# Nanobody design against a Hyphomonas PIN domain-containing protein

Target sequence: MSIVLDIDVVVDGCRPDGGASYELMVRIASGKLKTYCSPELHADYGVALQGAVQRREVRLSSAKASQLLDSFSHFVTSVDIEMAHIAEIIAEAPDLVNVIATARSGKAEMIVTNRPDEVKAVLKSRTIKIVRPEDMI

Starting nanobody, numbered sequentially along the chain: QVQLVESGGGLVQAGGTLKLSCAASGSIFGIIAMAWYRQAPGKQRELVASITSNGLTYYADSVKGRFTISKDNAENTLYLRMNSLKPEDTAVYYCKAVKGYYGDKADYWGQGTQVTVSS

The predicted pose of the binder on its target:
């Protein structure tokens, strides 16, 4: 079972009170879930997490947030994004481009997200399932 | 807040070339994509071209091969080079910026610049 995390799940997962997203991140760190990422998607996670820290939505220092994401990268498998997978989604959902491109390029079985309707509207895939973090724990 | 100011519009003969500019200012860090839209009289606003912060581009079929979107990150300026212009390209052209992700995502729009292509 292979997954890609939407950005909102990663940001929520960096909060101890982030519920299912936090528990999912712990399971990934224990090696229990095959999780894909890409350099581009990892950068998106970084920007979004630092924004959440700046807005005080996540109680971490900027340095600790970066350390957490660097640590997370050791528990995931990196996928190279192919241009053919991303052209159509640039126009529809620029904040989901790298989530969807990573999932398509890695042939992930699932995208885990707290906004399944938005992801469904853009992904238009029969083979990639869209689930909430609650469904994974 | 993000402010977007378009320039470079005007009157041009069919077959001509124009280069539109959109200067972004204000709280510009965290812009993940920028785009050009256009609206002709009596029509809905439509996407013309878009570009992500890491340089990936999309073009509407009606402009592929004729228009080129680009961004100068140092100047925070979006461009649209329009070649082989046709009367049907006549419209107000709007710049859009998308900032942030999911619950913090916000769209910003310029006031537009008129492009008129005479036959």
């Amino acid at each position: 079972m292979s997954i890609v995390l939407d950005i909102d799940v990663v940001v929520d997962g960096c909060r101890p009170d982030g519920g299912a997203s936090y528990e999912l991140m712990v399971r990934i760190a224990s090696g229990k879930l095959k999780t894909y990422c890409s350099p581009e998607l990892h950068a998106d996670y970084g920007v979004a997490l630092q924004g959440a820290v700046q807005r005080r939505e996540v109680r971490l220092s900027s340095a600790k947030a970066s350390q957490l994401l660097d640590s997370f990268s050791h528990f995931v498998t990196s996928v190279d994004i192919e241009m053919a997978h991303i052209a159509e989604i640039i126009a529809e959902a620029p904040d989901l481009v790298n989530v969807i491109a990573t999932a398509r390029s890695g042939k992930a079985e699932m995208i885990v997200t707290n906004r399944p309707d938005e992801v469904k509207a853009v992904l238009k895939s029969r083979t990639i399932k869209i689930v909430r973090p609650e469904d994974m724990i | 807040q993000v402010q977007l100011v378009e320039s470079g519009g005007g009157l041009v003969q069919a077959g001509g070339t124009l280069k539109l500019s959109c200067a972004a200012s204000g709280s510009i860090f965290g812009i993940i994509a920028m785009a050009w839209y256009r609206q002709a009289p009596g029509k809905q606003r439509e996407l013309v071209a878009s570009i992500t912060s890491n340089g990936l581009t999309y073009y509407a079929d009606s402009v592929k091969g004729r228009f080129t979107i680009s961004k100068d990150n140092a100047e925070n300026t979006l461009y649209l080079r329009m070649n082989s212009l046709k009367p049907e390209d006549t419209a107000v052209y709007y710049c859009k910026a998308v900032k942030g992700y999911y619950g913090d995502k916000a769209d910003y729009w310029g006031q537009g610049t008129q492009v008129t292509v005479s036959s």

All structures and binding effects described here are computed, not measured.

1. Replacing binder Thr57 with Leu and Tyr102 with His is likely detrimental to binding. Position 57, in CDR2, only grazes target Ile90 either way. In CDR3, His102 keeps target Asp8 and Arg115 but loses the tyrosine's contacts with Ile7 and Val11 and its backbone hydrogen bond to Asp95. The smaller, more polar ring may fit less well, though the replacements are not separated.

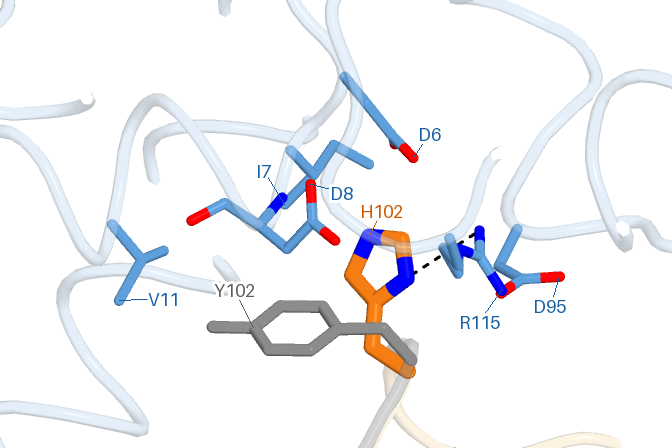
Tyr102 to His near target Ile7, Asp8, Val11, Asp95 and Arg115, with the old side chain gray, the new one orange and target residues blue. Only one of the repeated predictions is pictured each time, with dashes for its possible hydrogen bonds; the discussion ignores those that don't recur across predictions.

2. For Asp104 to Ser, the predicted verdict is favorable. This CDR3 residue gives up a salt bridge with target Arg55 and now only brushes it. The contacts do not explain the gain, but the bridge appears dispensable. This candidate becomes the parent sequence, the best so far and the basis for further comparison.

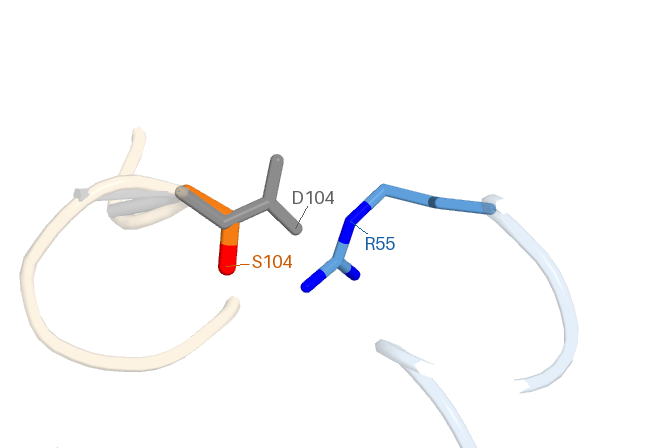
Asp104 to Ser beside target Arg55.

3. After Ser50 to Ile, Leu56 to Ile and Tyr101 to Arg, the binder is expected to lose much affinity relative to the parent sequence. No reliable bound structure emerges. In the parent, CDR2's Ser50 lies near target Ile90 and Ala91, and Leu56 rests against Met83, Ile86 and Ile90. CDR3's Tyr101 contacts target Ile7, Val47, Ala48 and Asp95 and hydrogen-bonds to Asp44. Any of these fits could be disturbed.

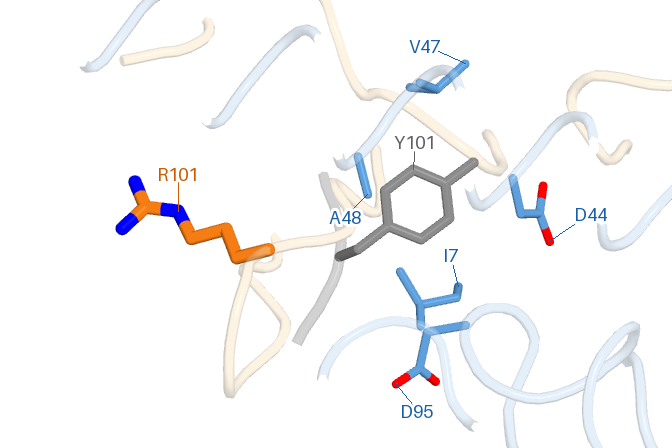
Tyr101 to Arg, with target Ile7, Asp44, Val47, Ala48 and Asp95.

4. The candidate with Asn54 to Glu and Lys105 to Arg is a much weaker predicted binder than its parent. Its placement on the target is uncertain. Beforehand, Asn54 in CDR2 skims target Asn98, while Lys105 in CDR3 forms salt bridges with target Asp95 and Glu118, near the like-charged Arg115. Arginine keeps the positive charge, and these contacts leave the loss unexplained.

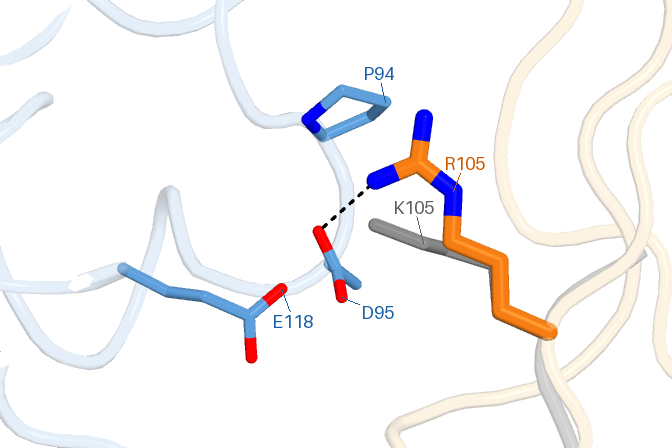
Lys105 to Arg near target Pro94, Asp95 and Glu118.

5. Following Thr57 to Ser, Tyr58 to Asp and Lys105 to Arg, modelled binding is enhanced. In CDR2, Tyr58 lay against target Glu88, Ile90 and Ala91, whereas Asp58 hydrogen-bonds to the backbone of Ile86 and Ala87. A helix begins there, and its exposed amides plausibly suit a carboxylate. Arg105 keeps both salt bridges and adds target Ala93, while Ser57 stays marginal. The binder shifts, bringing its Ala33 onto target Ile90 and framework Leu47 onto Ala87 and Glu88, while its Ile32, Leu56 and Tyr101 lose some contact. All three replacements enter the parent sequence.

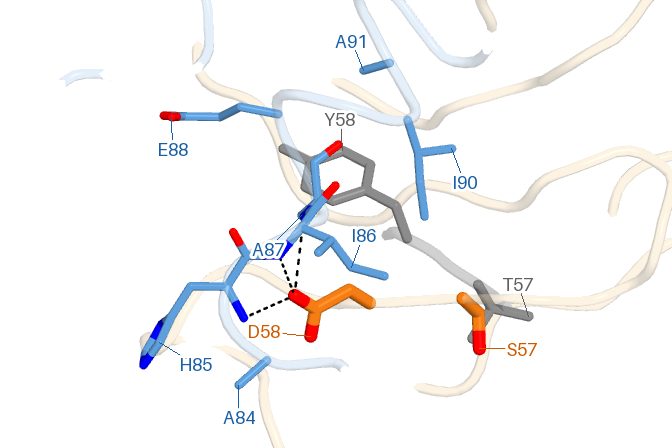
Tyr58 to Asp and Thr57 to Ser beside target His85, Ile86, Ala87, Glu88 and Ile90.

6. Combining Ser57 to Thr, Tyr59 to Phe and Val98 to Ser is likely detrimental to binding. The two CDR2 positions remain peripheral. In CDR3, Val98's nonpolar contact with target Pro94 fades to a light touch by serine. Binder Tyr101 regains target Ile7 and Asp44, but the Ala33 contact with target Ile90 and the Arg105 contact with target Ala93 disappear. No single cause stands out.

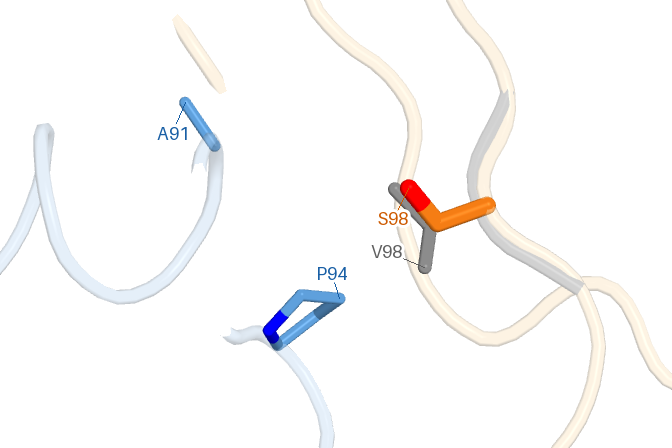
Val98 to Ser near target Ala91 and Pro94, with the old binder laid onto the new pose.

7. For Ala35 to Pro with Tyr101 to Ser, the computed verdict is about neutral. In CDR1, proline keeps alanine's contact with target Ala91, although binder Ser50 loses its own. Ser101 drops the tyrosine's remaining contact, with target Asp95, suggesting that the ring matters little in this orientation. The parent sequence stands.

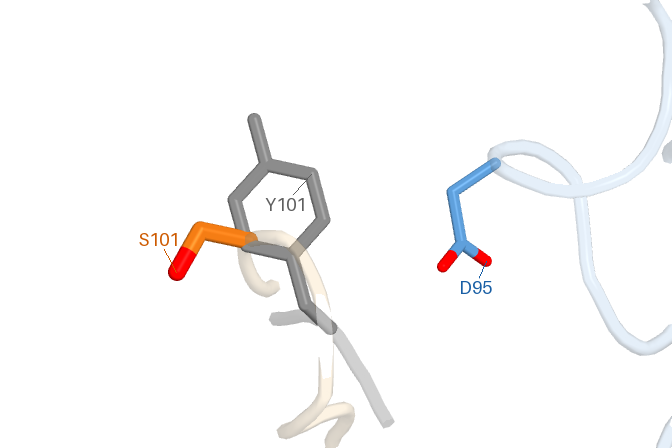
Tyr101 to Ser beside target Asp95.

8. After Asp58 to Tyr, the binder is expected to lose affinity relative to its parent. The ring lies against target Ala87, Glu88 and Ile90, but the backbone hydrogen bonds vanish, as do the contacts that binder Ala33 and Leu47 gained in candidate 5. Recovered contacts at binder Ile32 and Tyr101 do not compensate. This lone reversal supports a real contribution from Asp58 in the model.

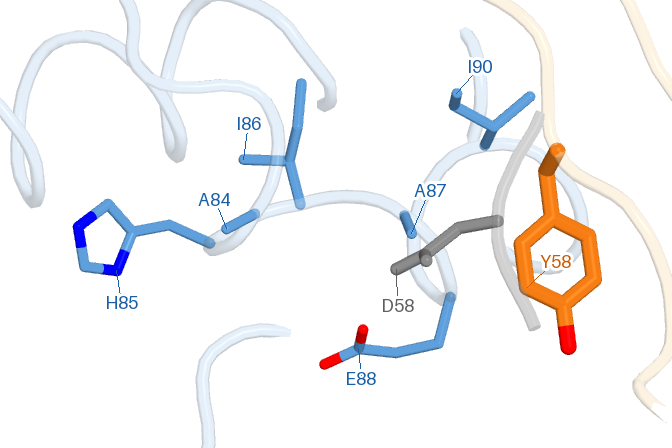
Asp58 to Tyr beside target His85, Ile86, Ala87, Glu88 and Ile90.

9. The candidate with Ile51 to Val and Val98 to Gly is a roughly equivalent predicted binder. Position 51, in CDR2, still only grazes target Ile90. Gly98 abandons target Pro94, while binder Ile32 and Tyr101 regain contacts. Losing valine's contact is therefore unlikely to explain candidate 6 by itself. Neither replacement is kept.

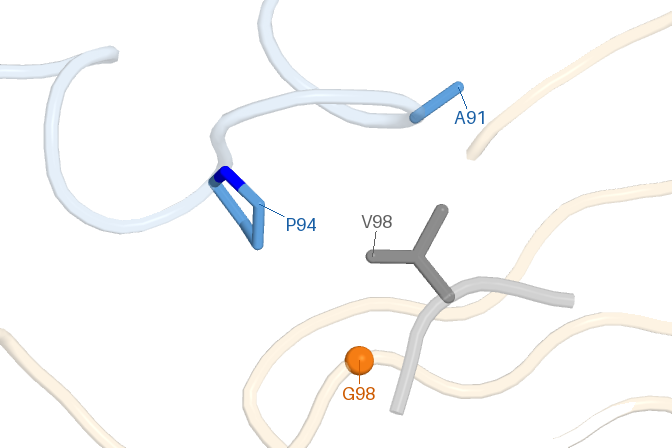
Val98 to Gly near target Ala91 and Pro94.

10. Following Ile32 to Asp and Asn54 to Glu, modelled binding is enhanced. Asp32, in CDR1, meets target Pro94 as isoleucine did, and position 54 has no lasting target contact before or after. The contacts explain neither the gain nor which replacement supplies it. Both enter the parent sequence, which now holds the two replacements that fared badly in candidate 4, so their effect appears to depend on context.

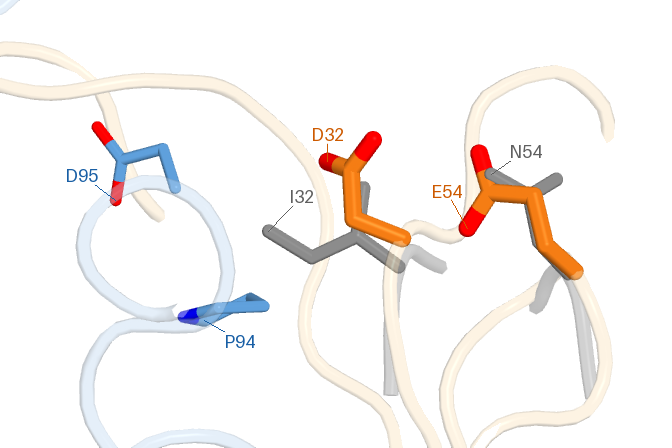
Ile32 to Asp and Asn54 to Glu, with target Pro94 and Asp95.

11. Ser50 to Asp is likely very detrimental to binding. No dependable complex is predicted. The parent's serine hydrogen-bonds to the backbone of target Ala87 and sits against Ile90 and Ala91. Aspartate would probably bury a charge against this nonpolar helix face, and it cannot donate a side-chain hydrogen bond as serine does.

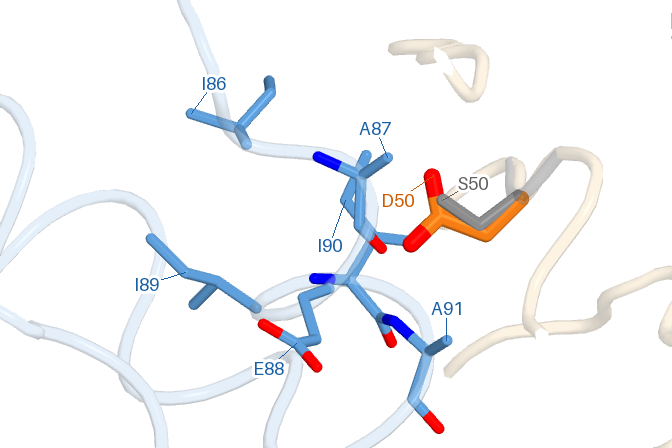
Ser50 to Asp near target Ala87, Ile90 and Ala91, with the variant laid onto the earlier pose.

12. For Asp58 to Lys, Tyr102 to Arg and Arg105 to Lys, the predicted verdict is strongly unfavorable. The binder finds no convincing placement. Lysine cannot accept the hydrogen bonds that Asp58 now makes with the target backbone from His85 to Ala87. Arg102 would put a positive charge where tyrosine meets target Ile7, Asp8 and Arg115. Either could hurt, while Lys105 restores a residue that previously bridged target Asp95 and Glu118.

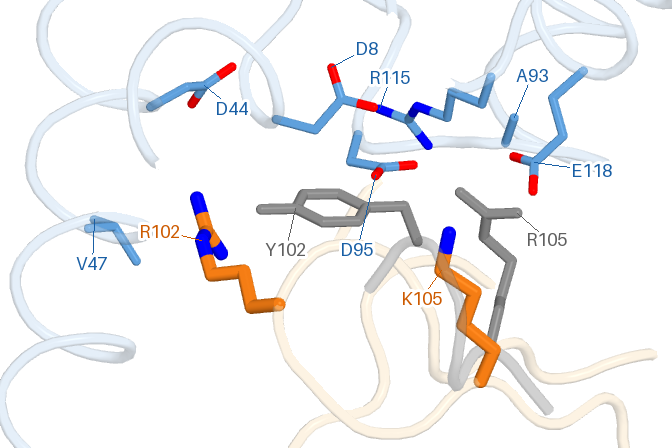
Arg105 to Lys and Tyr102 to Arg near target Asp8, Asp95, Arg115 and Glu118, with the variant laid onto the earlier pose.

13. After Tyr59 to Asp, the binder is expected to roughly match its parent's affinity. Both residues only skim target Ala87, which probably explains the tolerance. Binder Tyr102 loses target Ile7 at no evident cost. The parent sequence is unchanged.

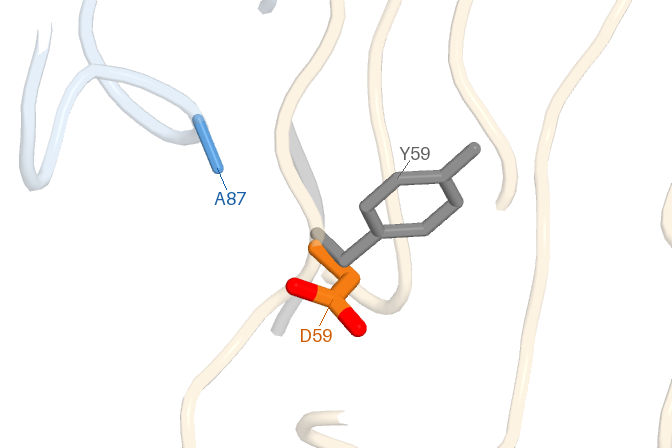
Tyr59 to Asp beside target Ala87.

14. The candidate with Ser50 to Asp, Tyr101 to Phe and Tyr102 to Phe is a much weaker predicted binder. It yields no trustworthy bound structure. Both tyrosines, which contact target Asp95, lose their hydroxyls, but Asp50 alone causes a similar collapse, so the phenylalanines cannot be judged.

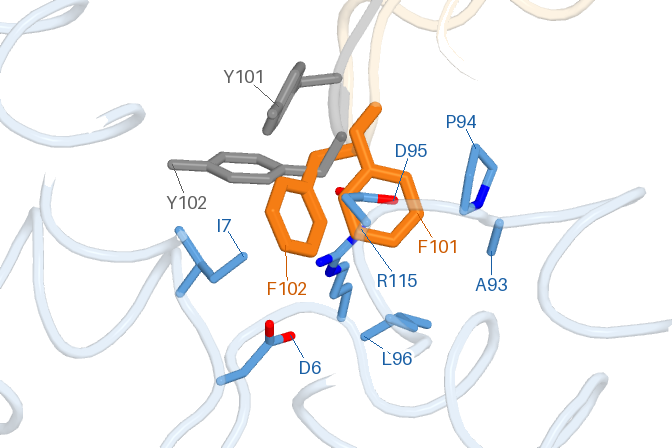
Tyr101 and Tyr102 to Phe near target Ile7, Asp95 and Arg115, with the variant laid onto the earlier pose.

15. Following Ala35 to Met and Tyr59 to Ile, modelled binding is greatly reduced. Met35 still meets target Ala91, and Ile59 remains peripheral. However, binder Asp32, Ala33 and framework Tyr37 lose target Pro94, Ile90 and Ala91 respectively, despite new backbone hydrogen bonds from Arg105. Since position 59 tolerates aspartate and position 35 compact proline, crowding by methionine is the likelier cause.

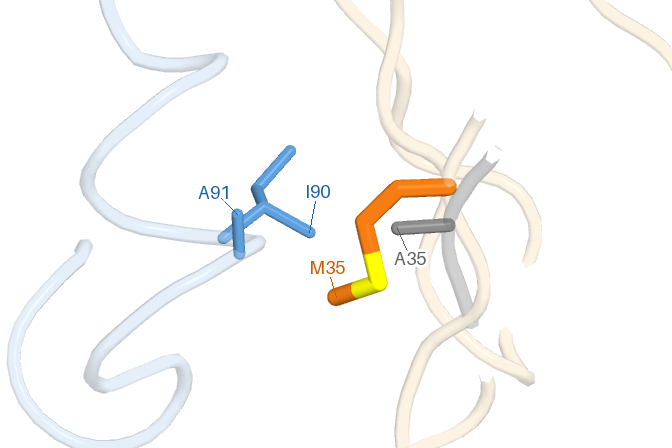
Ala35 to Met beside target Ile90 and Ala91.

16. Combining Gly30 to Ser, Asp58 to Tyr and Tyr101 to Arg is likely very detrimental to binding. Position 30, in CDR1, stays clear of the target. Tyr58 again forfeits the backbone hydrogen bonds, and Arg101 only brushes target Asp95. The binder shifts, pulling Ala33 off target Pro94, and Ala35 and Tyr37 off Ala91. The loss exceeds that in candidate 8, so the other replacements or the changed parent may contribute.

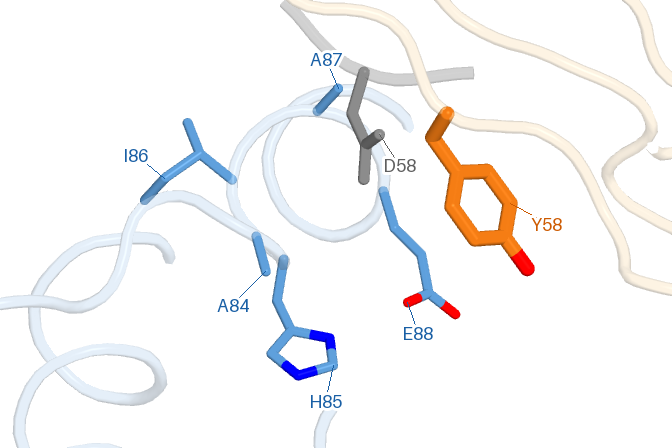
Asp58 to Tyr beside target His85, Ile86, Ala87 and Glu88.

The best design is candidate 10, which has a confidently modelled interface and is predicted to bind far better than the start. It carries Ile32 to Asp, Asn54 to Glu, Thr57 to Ser, Tyr58 to Asp, Asp104 to Ser and Lys105 to Arg.

Final sequence: QVQLVESGGGLVQAGGTLKLSCAASGSIFGIDAMAWYRQAPGKQRELVASITSEGLSDYADSVKGRFTISKDNAENTLYLRMNSLKPEDTAVYYCKAVKGYYGSRADYWGQGTQVTVSS

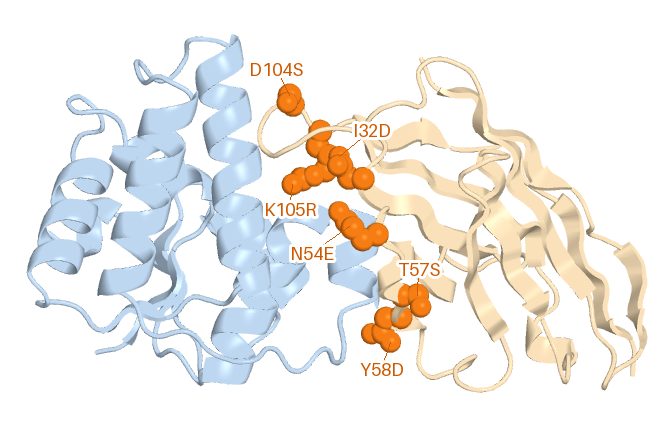
The final complex, with the target pale blue, the binder pale orange and side chains that differ from the start as orange spheres.

The predictions favor a close fit along the target from His85 to Asp95. The best-supported choices are aspartate at binder position 58, accepting backbone hydrogen bonds at the helix start, and small, uncharged serine at 50. Compact binder residues at 33 and 35 suit target Ile90, Ala91 and Pro94. Around them, binder Leu47 and Leu56 supply nonpolar contact, and Tyr37 and Lys96 pair with target Glu92, though none of these is varied alone. The favored CDR3 keeps Tyr102 against target Ile7, Asp8 and Arg115, a positive residue at 105 between target Asp95 and Glu118, and serine rather than aspartate at 104.

Binder positions 59, 98 and 101 appear more forgiving, although both candidates with Arg101 fare badly. The predictions argue against aspartate at 50, tyrosine at 58 and, less directly, bulk at 35, lysine at 58 and histidine or arginine at 102.